The target is the tryptophan synthase alpha chain from Chlorobium luteolum.

Target sequence: MTQKKENRITARLREDRKLLLAYYMPEFPVAGSTLPVLEALQDGGADIIELGIPFSDPVGDGPVIQNAAHIAIRNGVSVRSLLELVRKARAGEGCRKITVPILLMGYSNPLIAYGGDCFLHDAVKAGVDGLLIPDLPPEESADFLQRAKSLGLTVVYLISPVTPPERIEWIDSLSTDFSYCLAVNATTGTAKLADASTEASVDRYLERVRLHARKKFVVGFGIRDRARVEHMWRLADGAVVGTALLEHIAGAPNPGEAARRAGEFWRGLR

Starting nanobody, numbered sequentially along the chain: QVQLQESGGGLVQPGGSLRLSCAASGTDRILLTLGWYRQAPGKERELVASITSVGETKYAESVEGRFTISRDNVKNTLYLQMNSLKPEDTAMYYCRDYGTLSWGQGTQVTVSS

The two are predicted to dock like this:
């Protein structure tokens, strides 16, 4: 009988407190930025760092993340080089040793091209703690994601505003540690930003998730400052900040300045 | 910081009723989802009932039909009406604010003949 090995994400989620998660795109804005930025985010108090695997055709990414992904690809990021960056970060090579939990987020095609199961083994060996693969829902990925779980990786599933209660409960039962709640997005065409009915609709959506989920969940939409973090913490167990972080570092001319800006920004959210 | 204070616990005979209250202080905002939990000796704390800011509710199967959760958003107070009490309902009862992860200190409910 195989027991699940507790990983860094699982351990972090046992802490009874609200979490602040950073989304970062490797080698953005300039080559060499990853290790210094990871160090700065850790020093700034990021509870979990989500590293994006860049992909040339990411459905559902907003324009800031799409641009960051294009730059990362131009700077030579691949699944293999990203795993090497994680290995270096964990070993303290080129930065202080990175102990903050690391979640990889990426679409399925680059992972299939890497070799599927080889990716899972290499990710664990490099020190990756979990995965979020937006285009692999539980119905279409049971074997691959089950193998990820058997290797001790956290697997994060998505909940959306249109997810019915029974499916929220099912997704919650499948999640190893937490679920990710998607925004009311502009592709629905119905969201009217910043009005009272739209805000009440978001609150109602997330309270419904709270009612039906027994495990924790995080949200990562529209979060640009401390006030918005605090609002989302009233609704969810964690807040994910990505677009605003990427915008804040986008103009940095070198890795040191990217790290300085990332640290400054992150401390301001805390 | 939100502070939560439970009251209304006590000793009651099987089949009896109690009404628990949880008063929230330290905030002028309406709290969002609130819940009642209980912990019997030697057992883990378990969810009894939850209620959203707009009154949607969910109950544990063991109490459904017997317990009613409610709230007063003007007073920032959470209630649990407990009817048809059984010895198995004996526990320390806690209220929780999910938004701040705050717990009250608890109120003891003892159901015995």

Every structure and outcome here comes from a computational prediction, and nothing was measured at the bench.

## Leu101→Ile

What does Leu101→Ile, a change of branching in the binder's CDR3, do to the starting design? The predicted effect is negative. Leu101 rests against Arg17 and Lys18 in a target loop, whereas the mutant cannot be placed on the target with confidence. Isoleucine branches closer to the backbone and may fit less comfortably, but there is no reliable pose to confirm this. The starting design remains the incumbent, the best so far.

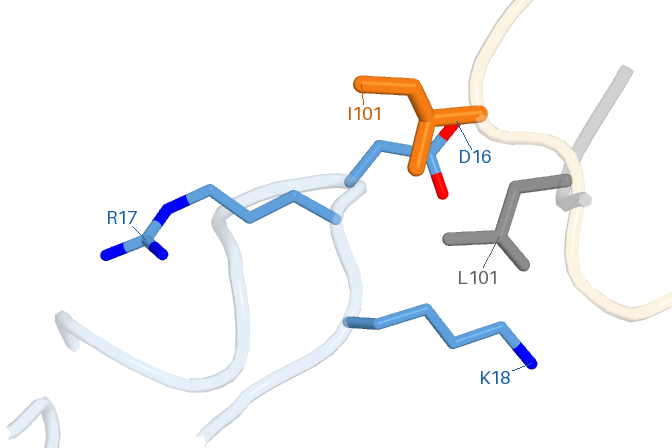
Leu101→Ile laid onto the earlier design's pose near target Asp16, Arg17 and Lys18, with the old side chain gray, the new one orange and the target's residues blue. In every panel, a dashed line is a polar contact in that particular model; the text counts only contacts that most of the models share.

## Gly99→Pro

How does CDR3 respond to Gly99→Pro? The edit is expected to reduce affinity sharply. Gly99 only grazes the target's Lys18, Trp233 and Arg234, yet with proline no trustworthy pose emerges. Proline restricts the backbone and removes its amide hydrogen, so the loop may need a shape that glycine allows and proline does not. Gly99 stays.

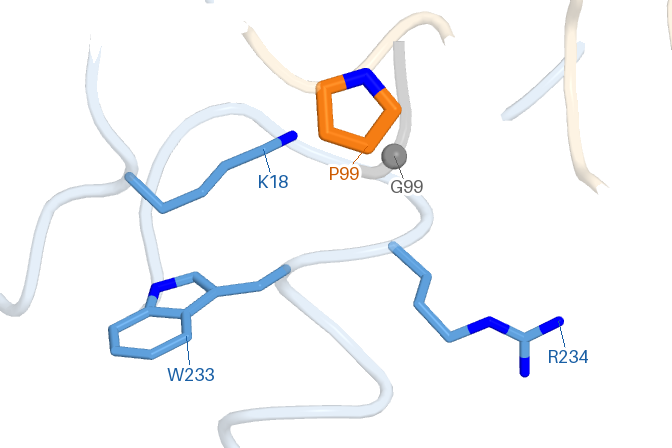
Gly99→Pro laid onto the earlier design's pose, with target Lys18, Trp233 and Arg234.

## Arg29→Glu

What follows from reversing a charge in CDR1 with Arg29→Glu? The predicted effect is strongly positive. The binder's Arg29 lies against Arg234 on a target helix, holding two positive charges close together. Glu29 forms a salt bridge with that same arginine, and turning repulsion into attraction probably accounts for the gain. This mutant becomes the incumbent.

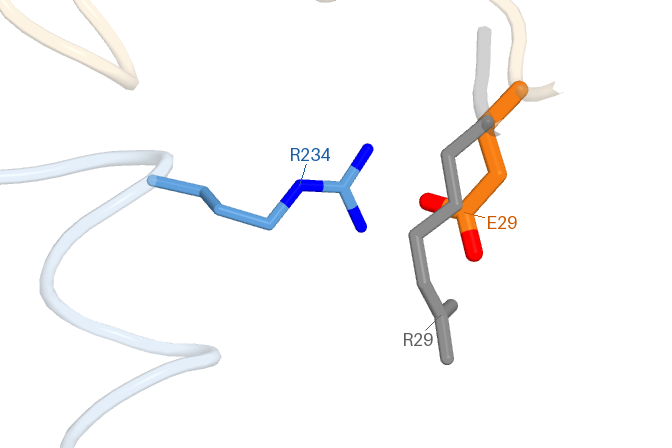
Arg29→Glu beside target Arg234.

## Leu101→Phe

How does an aromatic ring fare in CDR3, with Leu101→Phe? A large reduction in affinity is expected. Phe101 keeps leucine's contacts with the target's Arg17 and Lys18 and extends to Asp16 and Lys216, while the binder's Arg96 loses its salt bridge to Asp16. The ring may disturb its neighbors in this design, although these contacts do not establish why the cost is so high. Leu101 is retained.

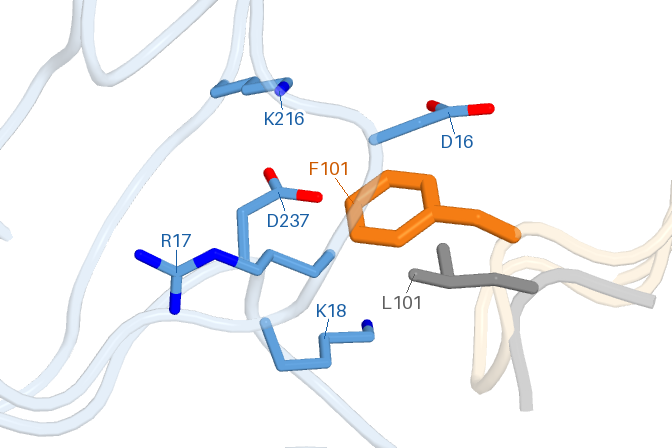
Leu101→Phe among target Asp16, Arg17, Lys18 and Lys216.

## Ser50→Lys

What happens when Ser50→Lys puts a long, charged side chain into CDR2? It is expected to enhance affinity greatly. Ser50 hardly reaches the target's Leu211. Lys50 lies against that leucine and hydrogen-bonds to the backbone of target Arg210 and Ala213, where a helix gives way to a loop.

Helix ends often expose carbonyl oxygens, and lysine seems well suited to this one, with a greasy stem for the leucine and an amino group for the backbone. The incumbent now carries Glu29 and Lys50.

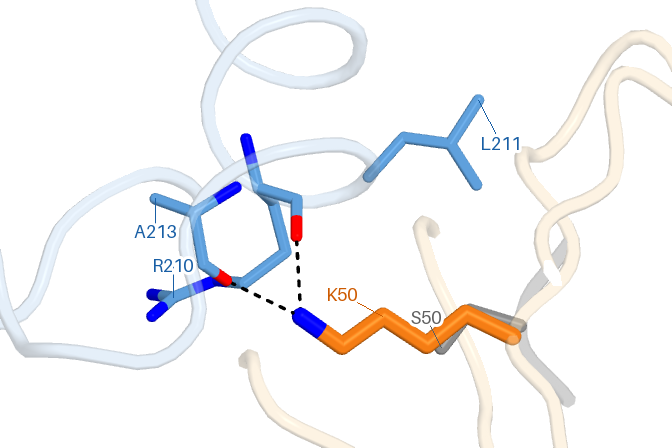
Ser50→Lys with target Arg210, Leu211 and Ala213.

## Leu32→Val + Tyr98→Met

Where does Leu32→Val + Tyr98→Met, spanning CDR1 and CDR3, leave the design? The predicted effect is negative. Val32 still touches the target's Glu207 and Leu235 but no longer meets Arg234, as leucine did. Met98 preserves tyrosine's backbone hydrogen bond to target Lys18 and its contact with Arg210, and the binder's Gly99 gains a backbone hydrogen bond to Lys18.

Shorter reach at position 32 could be responsible, as could the loss of the ring at 98. The pair cannot be separated, and neither edit is kept.

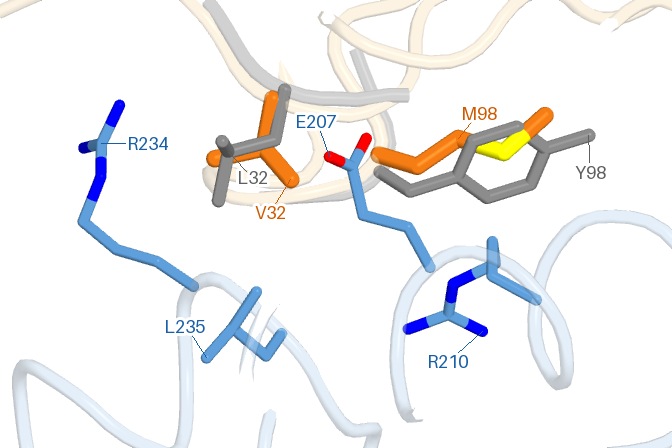
Leu32→Val + Tyr98→Met with target Glu207, Arg210, Arg234 and Leu235.

## Glu29→Leu + Lys50→Ser

What comes of removing charges from CDR1 and CDR2 with Glu29→Leu + Lys50→Ser? Affinity is expected to fall steeply. Leu29 has no stable contact in place of the salt bridge to target Arg234, although the binder's Ile30 now leans on that arginine. Ser50 gives up the hydrogen bonds to the target backbone and only brushes Leu211.

The earlier comparison of serine with lysine suggests that position 50 explains at least part of the loss, while the share of Leu29 is unknown. The incumbent stands.

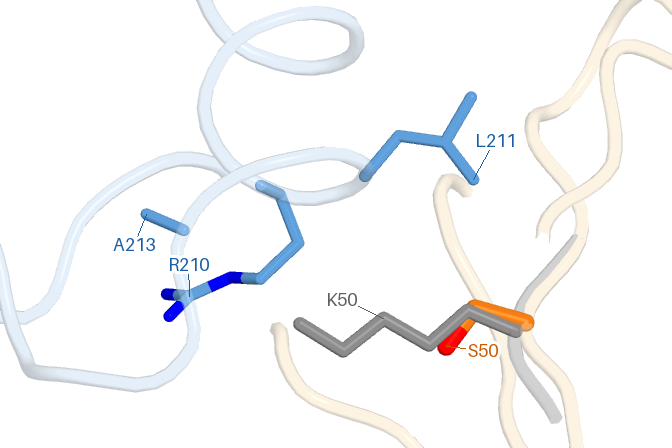
The Lys50→Ser edit with target Arg210, Leu211 and Ala213.

## Ser53→Val

What does trading a hydroxyl for a nonpolar group in CDR2, Ser53→Val, bring? This edit is expected to reduce affinity. Ser53 hydrogen-bonds to Glu207 on the target helix through both backbone and side chain. Val53 keeps the backbone bond, but its side chain can only press against the glutamate. The carboxylate probably prefers a hydrogen-bond donor here, and Ser53 stays.

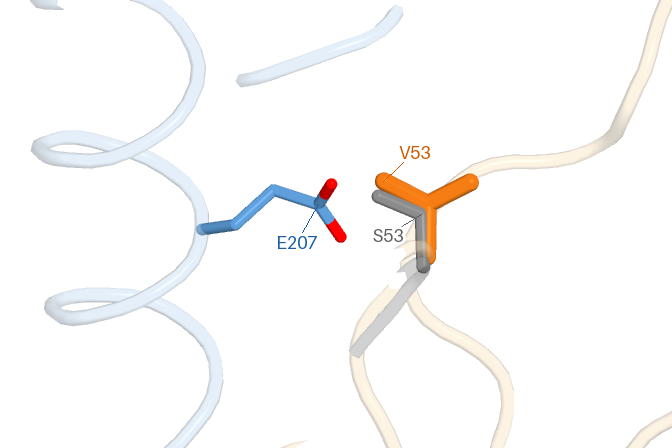
Ser53→Val beside target Glu207.

## Leu32→Tyr + Lys50→Ser

How does the binder take Leu32→Tyr + Lys50→Ser, enlarging a CDR1 residue while shortening one in CDR2? The predicted effect is strongly negative. The binder shifts on the target, and neither new residue holds a lasting contact. Leu32's packing against target Glu207, Arg234 and Leu235 is gone, along with Lys50's hold on the helix end.

Serine at 50 has already compared poorly with lysine, so this mutant says little about tyrosine itself. Both edits are dropped.

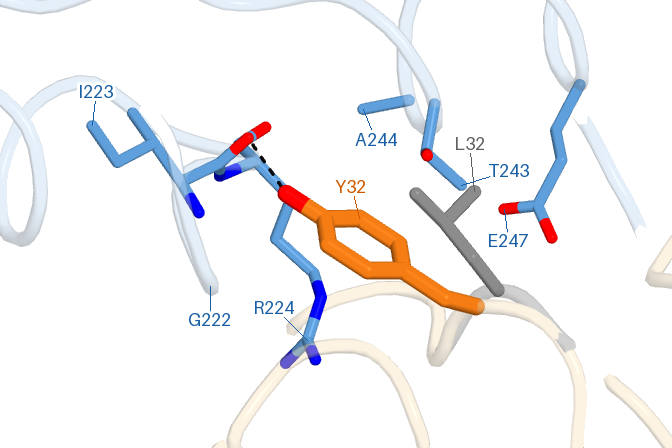
Leu32→Tyr with the two binders superposed, near target Gly222, Ile223, Arg224, Thr243, Ala244 and Glu247.

## Tyr98→Asp + Leu101→Glu

What do acidic residues in CDR3, Tyr98→Asp + Leu101→Glu, achieve? They are expected to reduce affinity by a wide margin. Glu101 forms a salt bridge with target Lys18, replacing leucine's packing on Arg17 and Lys18. Asp98 loses the backbone hydrogen bond to Lys18 and only skims Arg210 and Arg234.

Elsewhere, the binder's Thr33 comes away from Arg210, Lys50 loses its bond to Ala213, and Arg96 parts from Asp16. Matching the target's positive charges apparently cannot repay this wider loosening, though neither edit can be blamed alone. The incumbent is unchanged.

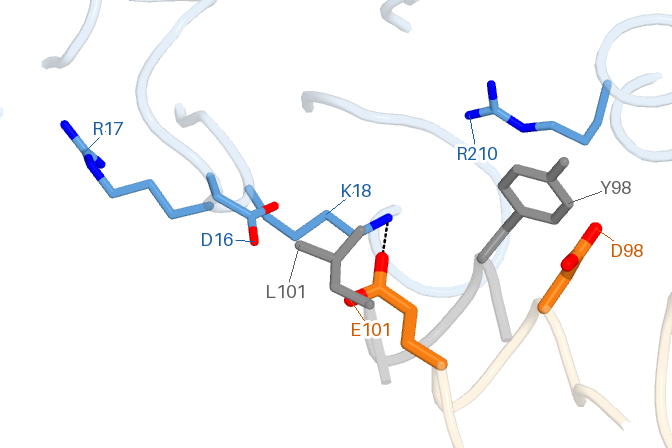
Tyr98→Asp + Leu101→Glu with target Asp16, Arg17, Lys18 and Arg210.

## Leu32→Tyr + Thr33→Val

What results from editing neighbors in CDR1 with Leu32→Tyr + Thr33→Val? The predicted effect is positive. Tyr32 covers the target's Glu207, Arg234 and Leu235 as leucine did, and also reaches Asp203 to pack and form a hydrogen bond. Val33 gives up threonine's hydrogen bonds to Glu207 but sits against both Glu207 and Arg210. The binder's Glu29 now packs on Arg234 as well.

With Lys50 present, the pair may fit the helical surface more closely, but the credit cannot be divided. Both edits join Glu29 and Lys50 in the new incumbent.

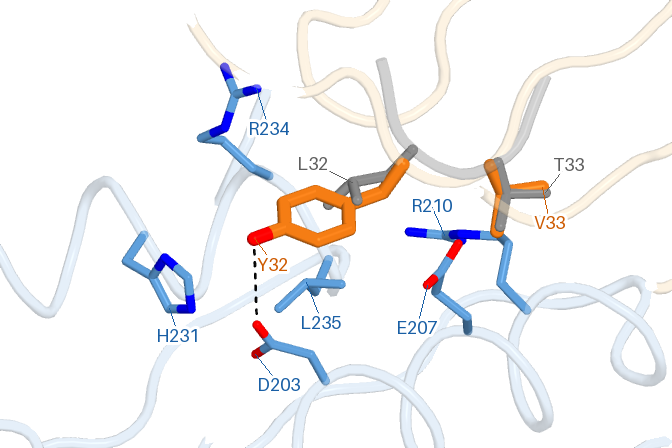
Leu32→Tyr + Thr33→Val with target Asp203, Glu207, Arg210, Arg234 and Leu235.

## Arg96→Lys

Does it matter which basic residue CDR3 carries, as in Arg96→Lys? The predicted effect is about neutral. Arg96 forms a salt bridge with Asp16 in the target loop, while the shorter Lys96 finds no regular partner. That bridge therefore seems to contribute little, which also makes its loss a doubtful explanation for the earlier setbacks. The incumbent keeps Arg96.

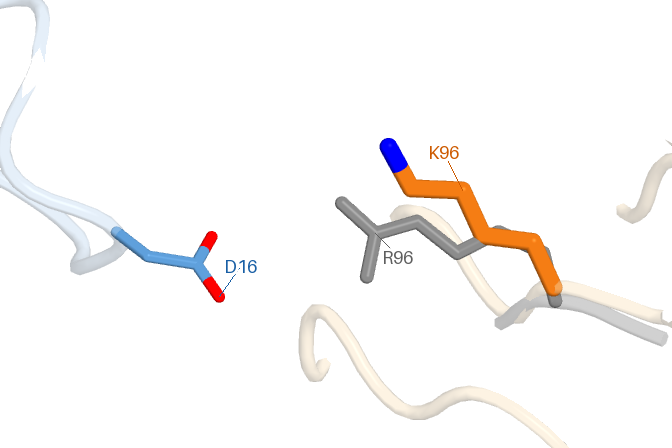
Arg96→Lys near target Asp16.

## Leu31→Ile

What does a change of branching do in CDR1, with Leu31→Ile? Expected affinity is essentially unchanged. Neither side chain makes persistent contact with the target, so exchanging such similar residues probably leaves the interface undisturbed. Leu31 remains.

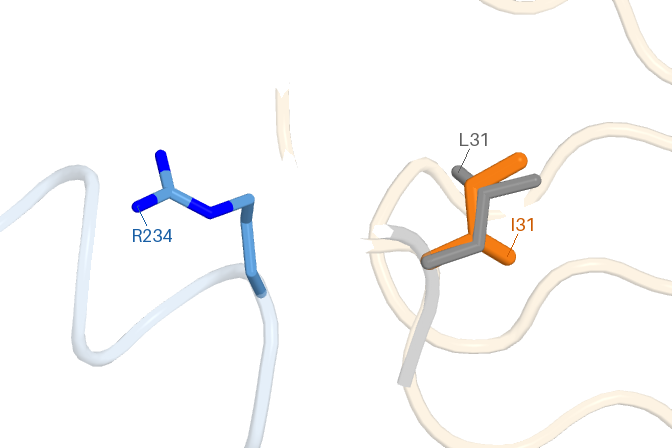
Leu31→Ile with target Arg234.

## Tyr32→Arg

How does a positive charge in CDR1, Tyr32→Arg, compare with the ring? The predicted effect is negligible. Arg32 replaces tyrosine's hydrogen bond with salt bridges to target Asp203 and Glu207, and still packs on Glu207 and Leu235. However, it brings its charge close to target Arg234, and the binder's Glu29 stops packing on that residue. Attraction and repulsion plausibly cancel on this mixed surface. Tyr32 stays.

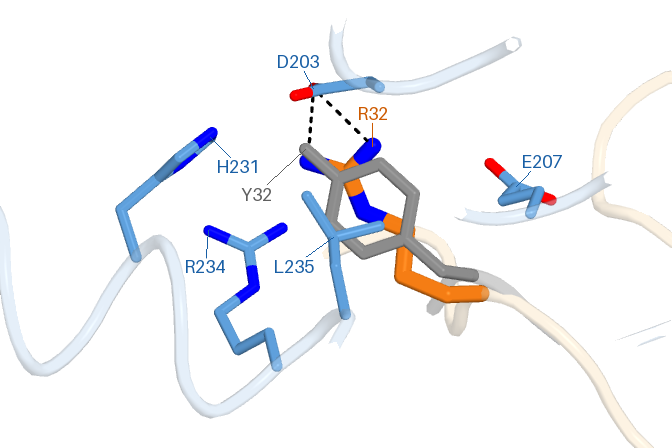
Tyr32→Arg among target Asp203, Glu207, Arg234 and Leu235.

## Leu101→Phe

What does Leu101→Phe do in CDR3 now that the binder carries Lys50, Tyr32 and Val33? Little change in affinity is expected. As before, the ring adds target Asp16 and Lys216 to the contacts with Arg17 and Lys18, and the binder's Arg96 loses its salt bridge.

These same changes accompanied a large predicted loss earlier, so the contacts do not explain the difference. Better anchoring elsewhere may make the ring tolerable. The incumbent keeps Leu101.

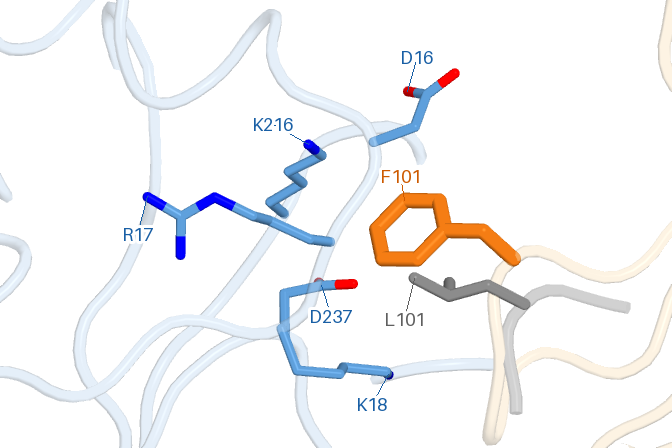
Leu101→Phe with target Asp16, Arg17, Lys18 and Lys216.

## Val33→Glu

What happens when Val33→Glu places an acid in CDR1? The predicted effect is strongly negative. Val33 nestles against the target's Glu207 and Arg210, while the mutant has no dependable pose. Glutamate might in principle pair with Arg210, but it is longer than valine or threonine and would bring a negative charge beside Glu207. Crowding and repulsion are plausible causes, and Val33 is retained.

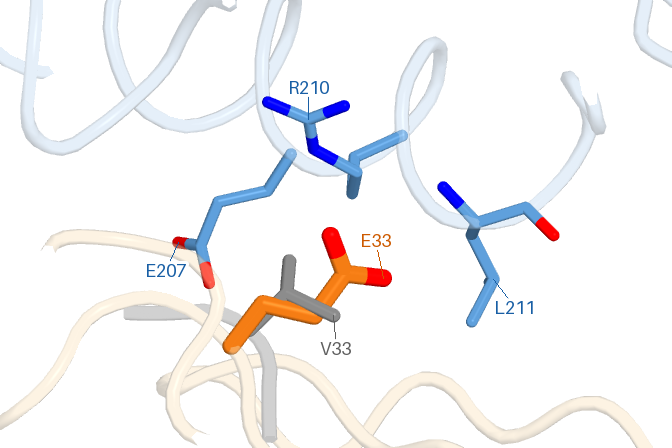
Val33→Glu laid onto the earlier design's pose, with target Glu207, Arg210 and Leu211.

## What the predictions favor

The best design carries Arg29→Glu + Leu32→Tyr + Thr33→Val + Ser50→Lys. Its modelled interface is confident, and it is expected to enhance affinity greatly over the starting nanobody.

Final sequence: QVQLQESGGGLVQPGGSLRLSCAASGTDEILYVLGWYRQAPGKERELVAKITSVGETKYAESVEGRFTISRDNVKNTLYLQMNSLKPEDTAMYYCRDYGTLSWGQGTQVTVSS

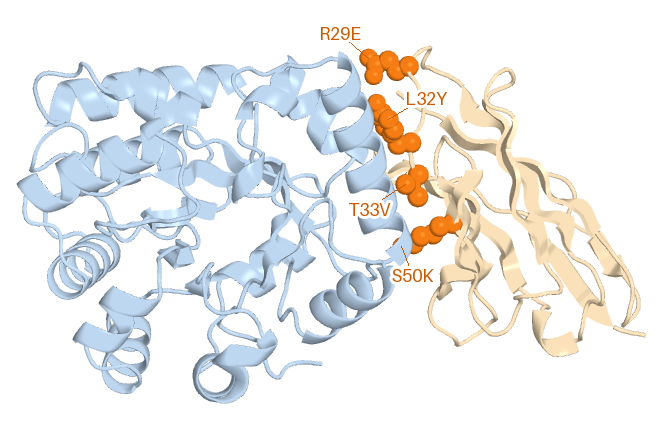
The whole final complex, with the target pale blue, the binder pale orange and the side chains that differ from the start as orange spheres.

The predictions most clearly favor an acid at binder position 29, facing target Arg234, and a lysine at 50 that lies along Leu211 and reaches the backbone of Arg210 and Ala213. Around target Glu207 they favor a hydroxyl at binder position 53, a small uncharged residue at 33, and a long side chain at 32 that can reach Asp203, with tyrosine and arginine about equal. The binder's Thr52 against Glu207 and Leu211, and its Lys58 paired with Glu169, also line the interface but were never varied.

In CDR3, the predictions support keeping Tyr98, Gly99 and Leu101 against the target's Arg17, Lys18 and Arg210, while conservative edits at binder positions 31 and 96 matter little. They argue against arginine at 29, glutamate at 33, serine at 50, valine at 53, proline at 99, isoleucine at 101, and acids at 98 and 101 together. Phenylalanine at 101 is at best neutral. A new salt bridge appears to help this target's binder only when it spares the surrounding fit and brings no like charges together.